User: The target is a DUF7344 domain-containing protein from Halovivax, possibly just one domain of it, and the binder is a 79-residue minibinder.

Target sequence: MGNGTSVDQVMEALQNGHRRRVLTAIQEDAPLSVADATRSVAGDSDCGEGRAASVRVMLHHAHLPKLEAMDYICWDREDGTISEGPAWNEIAPFVQQGDGIASEPPVDLLGE

Starting binder: SESLEERILRLYREFNGGIEDNLSDEELKDLLYVFYKQFKENGGDKDYLISFAIEDMDYKRNKAERMAEIIAKIAKELQ

Backbone model:
Amino acid sequence: MGNGTSVDQVMEALQNGHRRRVLTAIQEDAPLSVADATRSVAGDSDCGEGRAASVRVMLHHAHLPKLEAMDYICWDREDGTISEGPAWNEIAPFVQQGDGIASEPPVDLLGE
Amino acid sequence: SESLEERILRLYREFNGGIEDNLSDEELKDLLYVFYKQFKENGGDKDYLISFAIEDMDYKRNKAERMAEIIAKIAKELQ
């Protein structure tokens, strides 16, 4: 039952920036809607045309199912809410550490 | 009348997609539309789309390359 198994799964969950932002949002404001998680990942300037919709599809199709399968979150599809999962305490310390790093300019600020 | 998402799905099937086996047509339309928009809005660059698929959608490289190839074919057909 080594730290290696738990650490490996934590590292896999945290290697994607969208998953890190979702986990941070849960830590600050759970329970959240999928729309709230989408806003946290996509940013505040939601024009509603492409960027927020793309983020919603990525969260719904890839990232939320993955975090749910790892037991780090609970996703109630009937309520549309996301909350801390049974294994939340295993990842929570690492979410706190990554929060400051994730605040660096991560998106298209340079390419625009 | 026919939506862009519906046309993209039909072409995906015609080009023997098969990359995502477990999705409903509605889920697949949404997913393909995201890849298509990423491709078109970033200069029609397959390398960009491969990076997007790996980094943002957690695709392995082989799967990302297959998706980018099919999306590029769809975009060319829709020109």

What is the site like?

Reply: It is mostly helical. The target offers nonpolar side chains at Val57 and Met58, histidines including His61 and His63, and positive charges including Arg19 and Lys66. The binder faces it mainly with its second and third helices and nearby loops. Every structure and binding outcome discussed here is computed rather than measured.

User: The first mutant changes the binder's glutamate 20 to glutamine and leucine 31 to histidine. What happens?

Reply: Predicted binding is reduced. Loop residue 20 has no regular target contact in the starting design, while Leu31, in the second helix, rests against the target's His61. The mutant cannot be placed reliably. Losing a nonpolar contact may matter, but the substitutions are not tested separately.

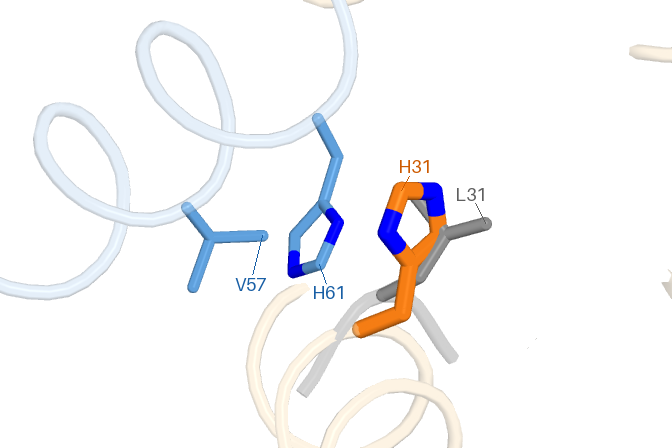
Leucine 31 to histidine near Val57 and His61, with the old side chain gray, the new one orange and target residues blue. Throughout, dashed lines are the polar contacts of just the one model drawn; the text follows the consensus of the predictions, so the two can differ.

User: What about glutamine 38 to asparagine, in the second helix?

Reply: Predicted binding is unchanged. Gln38 only grazes the target's Ser54, and the shorter asparagine makes no lasting contact, so there is probably little to lose. The starting design remains the baseline.

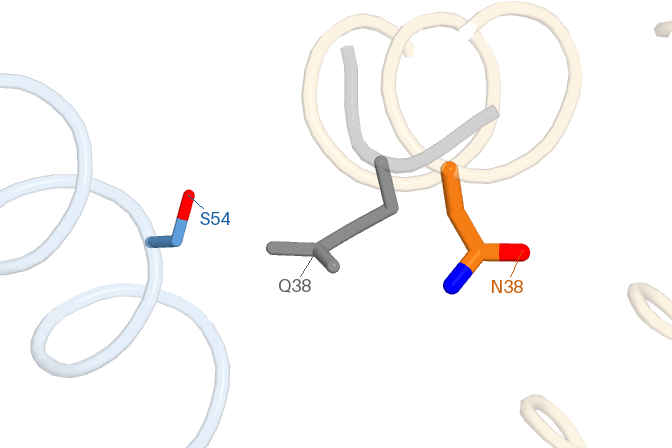
Glutamine 38 to asparagine, with the target's Ser54.

User: And alanine 53 to glutamine, in the third helix?

Reply: Predicted affinity rises sharply, and this becomes the baseline. Neither side chain holds a target contact, so there is no direct explanation. Elsewhere, the binder's Val34 gains contact with the target's Ala53, Gln38 hydrogen-bonds to the target's Ser54, and Met57 reaches the target's Ala62, while Glu55 loses a backbone hydrogen bond with the target's Asn16. The substitution may subtly change how the helices sit.

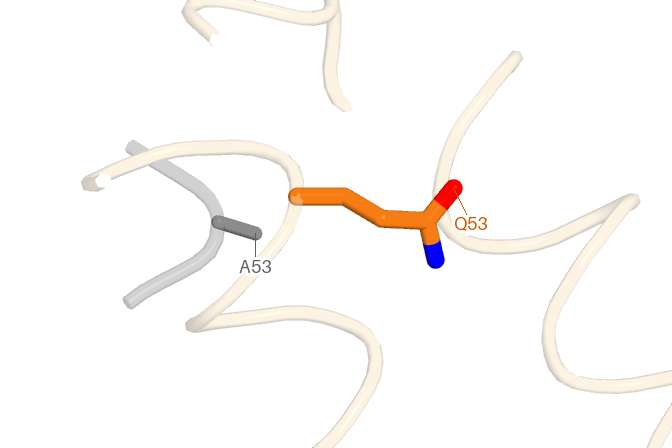
Alanine 53 to glutamine, with no target residue close enough to draw.

User: How does aspartate 56 to asparagine fare?

Reply: It is predicted to bind worse. Asp56, late in the third helix, hydrogen-bonds to the target's His18, touches its Met58 and makes a backbone hydrogen bond with its His63. Asparagine keeps the Met58 and His63 contacts but loses His18, suggesting that a charged carboxylate suits that histidine better than an amide. The binder's Tyr59 also loses hold of the target's His61 and Ala62.

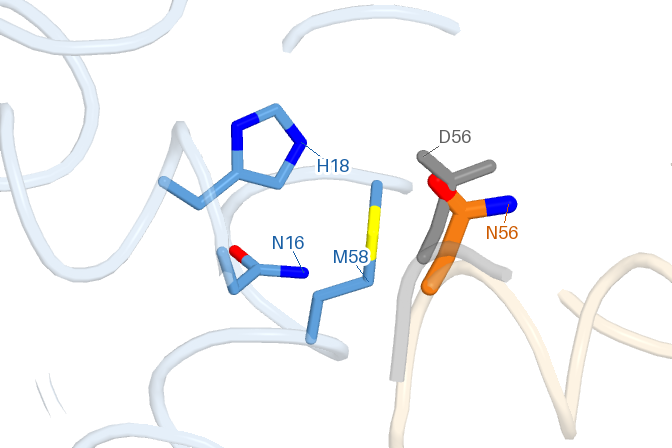
Aspartate 56 to asparagine, with the target's Asn16, His18 and Met58.

User: Next door, what does methionine 57 to arginine do?

Reply: The predicted effect is strongly negative. The binder's Met57 nestles against the target's Met58 and Ala62, whereas the arginine mutant has no dependable binding position. A charged group probably fits poorly against these nonpolar neighbours.

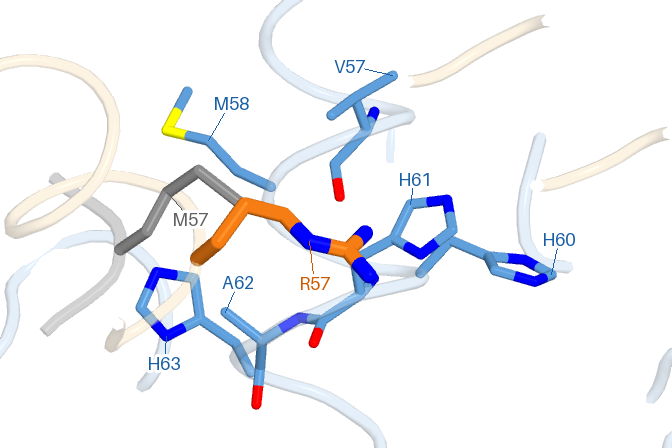
Methionine 57 to arginine, laid onto the earlier pose, with the target's Val57, Met58, His60, His61, Ala62 and His63.

User: And phenylalanine 52 to glutamate, also in the third helix?

Reply: Predicted affinity falls steeply. The Phe52 ring lies against the target's Ser54 and Met58, and with glutamate no convincing complex emerges. Trading a broad aromatic surface for a charge likely removes important hydrophobic packing.

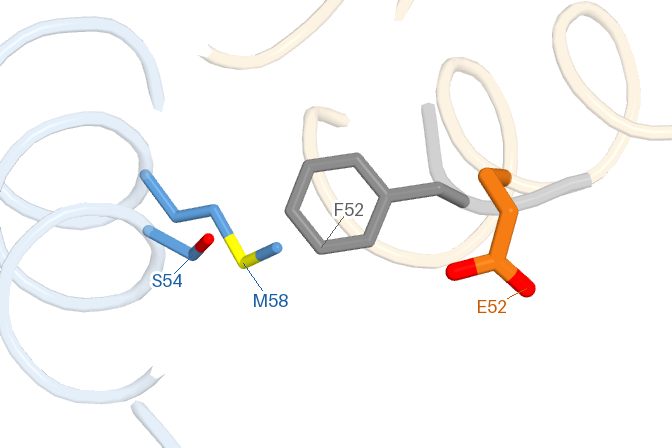
Phenylalanine 52 to glutamate, with the target's Ser54 and Met58.

User: What about aspartate 58 to glutamate, in the loop after that helix?

Reply: Predicted binding is improved, so Glu58 joins the baseline. In the preceding baseline, Asp58 forms a salt bridge with the target's Arg19. Glutamate bridges to both Arg19 and Lys66, hydrogen-bonds to Asn16 and touches His63, all on the target. Its extra methylene seems to carry the charge further into this basic patch. The gain comes despite the binder's Glu27, Val34 and Tyr59 losing contacts with the target's His61, Ser54 and Ala62, respectively.

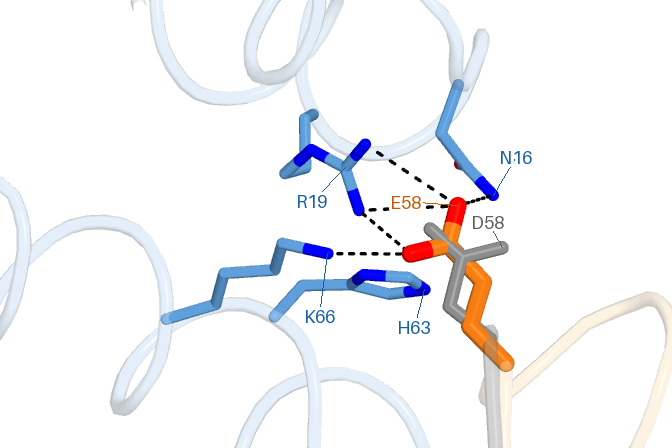
Aspartate 58 to glutamate, with the target's Asn16, Arg19, His63 and Lys66.

User: What happens with isoleucine 19 to glycine?

Reply: The predicted effect is neutral, and the baseline stays. This binder loop position does not consistently meet the target with either residue, which may explain why the side chain can go.

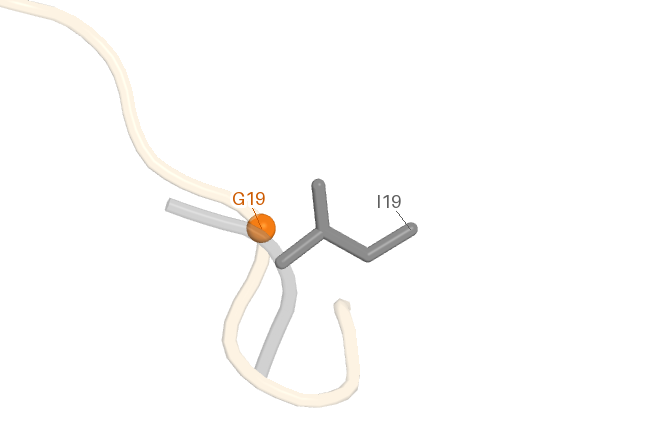
Isoleucine 19 to glycine, with no target residue close enough to draw.

User: And aspartate 56 to proline?

Reply: This mutant is expected to be a much weaker binder. Proline retains the contact with the target's Met58 and the backbone hydrogen bond with His63, but, like asparagine, loses His18. The binder also shifts: its Met57 trades the target's Ala62 for Val57, its Leu23 leaves the target's His61, and its Glu58 loses the hydrogen bond to the target's Asn16. Proline may add helix distortion to the cost of removing the carboxylate.

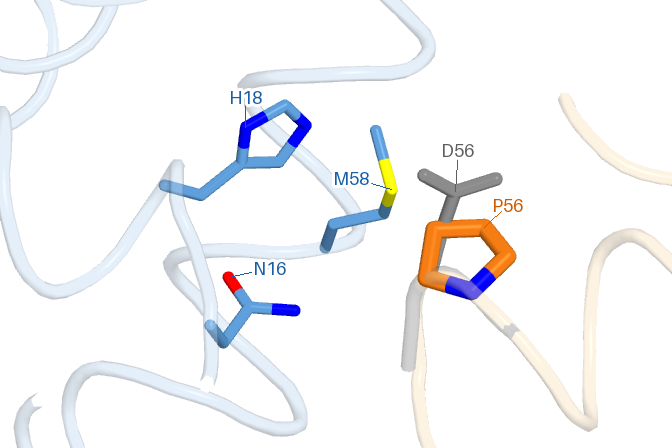
Aspartate 56 to proline, with the target's Asn16, His18 and Met58.

User: What comes of valine 34 to aspartate together with glutamine 38 to leucine?

Reply: The pair is predicted to bind better, and both substitutions enter the baseline. On the second helix, Val34 touches the target's Ala53 and Val57. Aspartate keeps Val57, adds a salt bridge with the target's Arg56, and both touches and hydrogen-bonds to its His61. Leu38 exchanges glutamine's hydrogen bond to the target's Ser54 for packing across Ala53, Ser54 and Val57.

The binder's Phe35 and Phe52 also reach the target's Val57, and Met57 reaches its His61, while Leu23 and Glu27 let go of the target's His61 and His60, respectively. Charge pairing and closer packing could both contribute, so neither substitution gets sole credit.

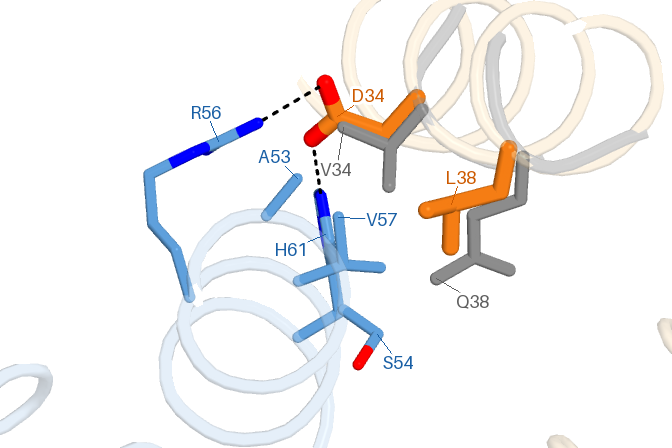
Valine 34 to aspartate and glutamine 38 to leucine, with the old binder laid onto the new pose beside the target's Ala53, Ser54, Arg56, Val57 and His61.

User: How about glutamate 58 to tryptophan?

Reply: Predicted binding is greatly reduced. The bulky ring leaves the target's Asn16, Arg19, His63 and Lys66 and settles against its His61 and Ala62. The binder moves, with Asp56 losing its backbone bond to the target's His63 and Met57 parting from the target's Met58. Aromatic contact apparently cannot replace the salt bridges.

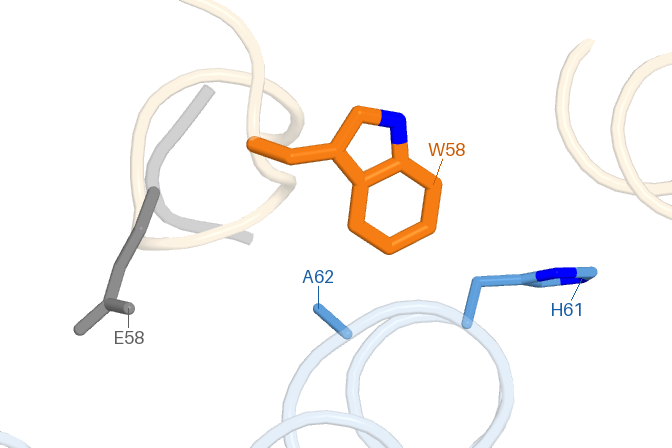
Glutamate 58 to tryptophan, with the old binder laid onto the new pose beside the target's His61 and Ala62.

User: And phenylalanine 52 to tyrosine?

Reply: Predicted affinity holds about level, so Phe52 stays. Tyrosine preserves the ring's contacts with the target's Ser54, Val57 and Met58 and adds hydrogen bonds to the backbone of Ser54 and Met58, while the binder's Glu58 slips off the target's His63. Taken with the glutamate mutant, this suggests the ring matters more than added polar bonds.

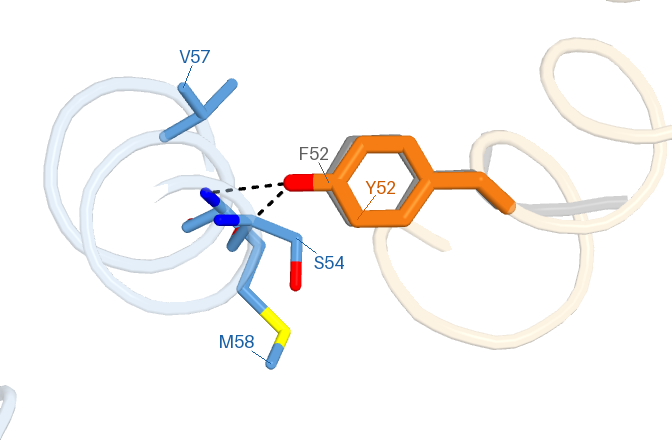
Phenylalanine 52 to tyrosine, with the target's Ser54, Val57 and Met58.

User: What about phenylalanine 35 to glutamine plus glutamate 58 to alanine?

Reply: The predicted effect is heavily negative, and the mutant's placement is uncertain. It removes both the second-helix ring that touches the target's Val57 and the carboxylate that pairs with the target's Arg19 and Lys66. Either loss could be responsible, or both.

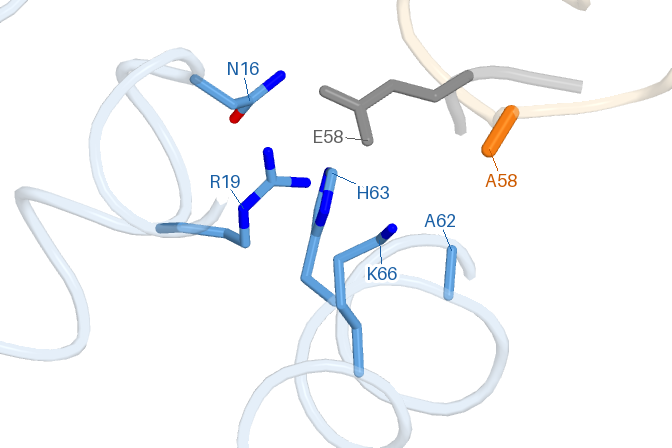
Glutamate 58 to alanine, with the target's Asn16, Arg19, Ala62, His63 and Lys66.

User: What does leucine 38 to glutamate do?

Reply: Predicted binding is essentially unchanged, and the baseline keeps leucine. Glutamate gives up the target's Ala53 and Val57 but still touches Ser54 and hydrogen-bonds to it. That polar contact may offset the lost packing, so a nonpolar residue does not appear essential here.

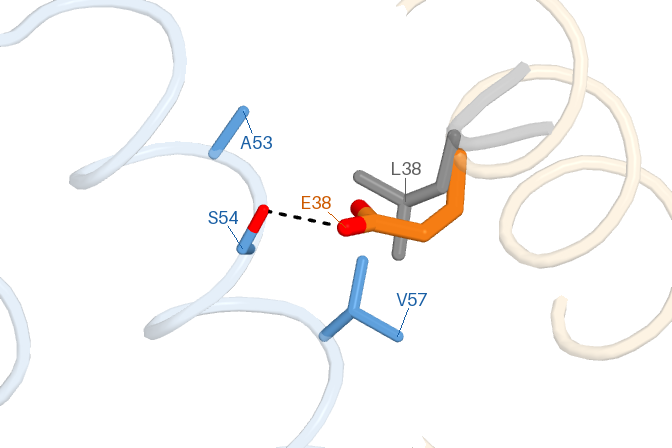
Leucine 38 to glutamate, with the target's Ala53, Ser54 and Val57.

User: And leucine 38 to lysine?

Reply: It is predicted to bind far worse. Lysine also hydrogen-bonds to the target's Ser54, but leucine's packing disappears and the binder is displaced. Its Asp34 loses the target's Arg56 and His61 and touches Ser54 instead. New contacts from the binder's Asp30 to the target's Arg56, and from Leu23 to the target's His61, seem not to compensate. Since glutamate is tolerated, the likely problem is positive charge, perhaps competing with the target's Arg56 for Asp34.

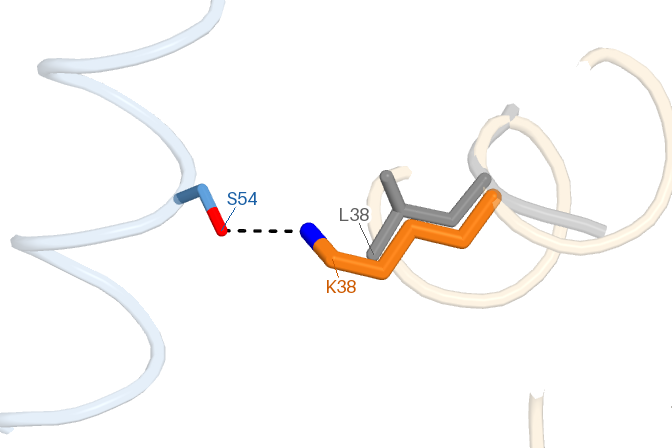
Leucine 38 to lysine, with the old binder laid onto the new pose beside the target's Ser54.

User: How does aspartate 56 to glutamate compare?

Reply: Predicted affinity stays about the same, and Asp56 is retained. Glutamate preserves the contacts with the target's His18, Met58 and His63, though the binder's Leu38 loses touch with the target's Ala53. Alongside the asparagine and proline mutants, this points to a preference for a carboxylate of either length.

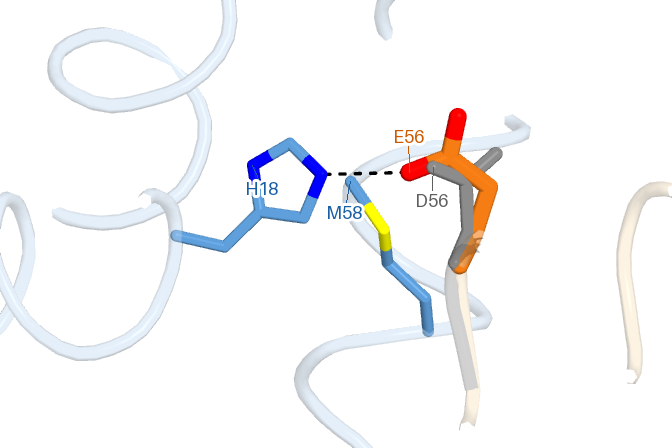
Aspartate 56 to glutamate, with the target's His18 and Met58.

User: And glutamate 58 to threonine with tyrosine 59 to asparagine?

Reply: This is expected to be a far weaker binder. Neither new loop residue holds on to the target, and the binder's Leu38 loses the target's Ala53. Tyr59 only brushes the target's His61 in the baseline, so losing Glu58's salt bridges and hydrogen bond is the likelier cause, though the pair cannot be separated.

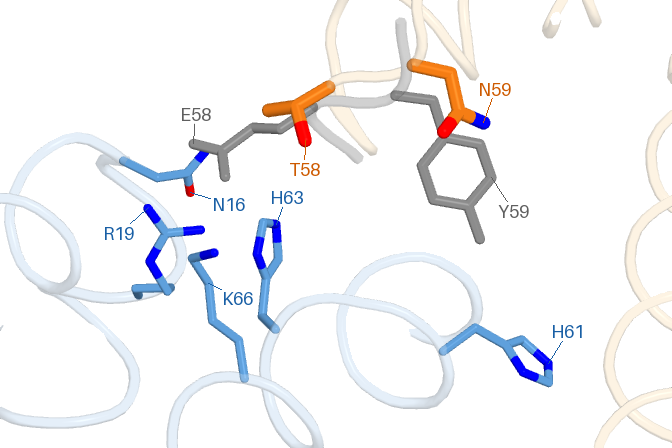
Glutamate 58 to threonine and tyrosine 59 to asparagine, with the target's Asn16, Arg19, His61, His63 and Lys66.

User: Which design comes out best overall?

Reply: The one combining valine 34 to aspartate, glutamine 38 to leucine, alanine 53 to glutamine and aspartate 58 to glutamate. It is predicted to bind far better than the start, with a confidently modelled interface.

Final binder: SESLEERILRLYREFNGGIEDNLSDEELKDLLYDFYKLFKENGGDKDYLISFQIEDMEYKRNKAERMAEIIAKIAKELQ

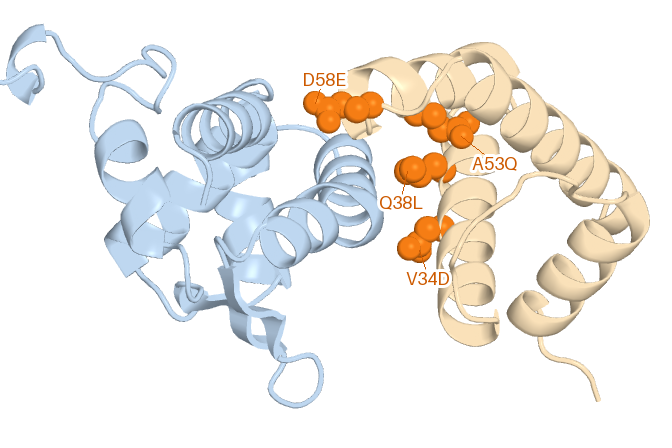
The whole final complex, with the target pale blue, the binder pale orange and side chains that differ from the start as orange spheres.

User: So what does this target want from a binder?

Reply: The predictions favor a hydrophobic centre flanked by acidic groups. An aromatic ring at binder position 52 and methionine at 57 cover the target's Met58 and its neighbours. The binder's Leu31 and Phe35 meet the target's His61 and Val57, respectively, though neither is tested alone.

Around that centre, the predictions favor glutamate at binder position 58 for the target's Arg19 and Lys66, and either acid at 56 for its His18. Aspartate at 34, facing the target's Arg56 and His61, helps as part of a pair with leucine at 38, where glutamate does about as well. Glutamine at 53 is favored despite making no steady target contact.

The changes to avoid in the binder, on these predictions, are glutamate at 52, arginine at 57, lysine at 38, and removing the carboxylate at 56 or 58.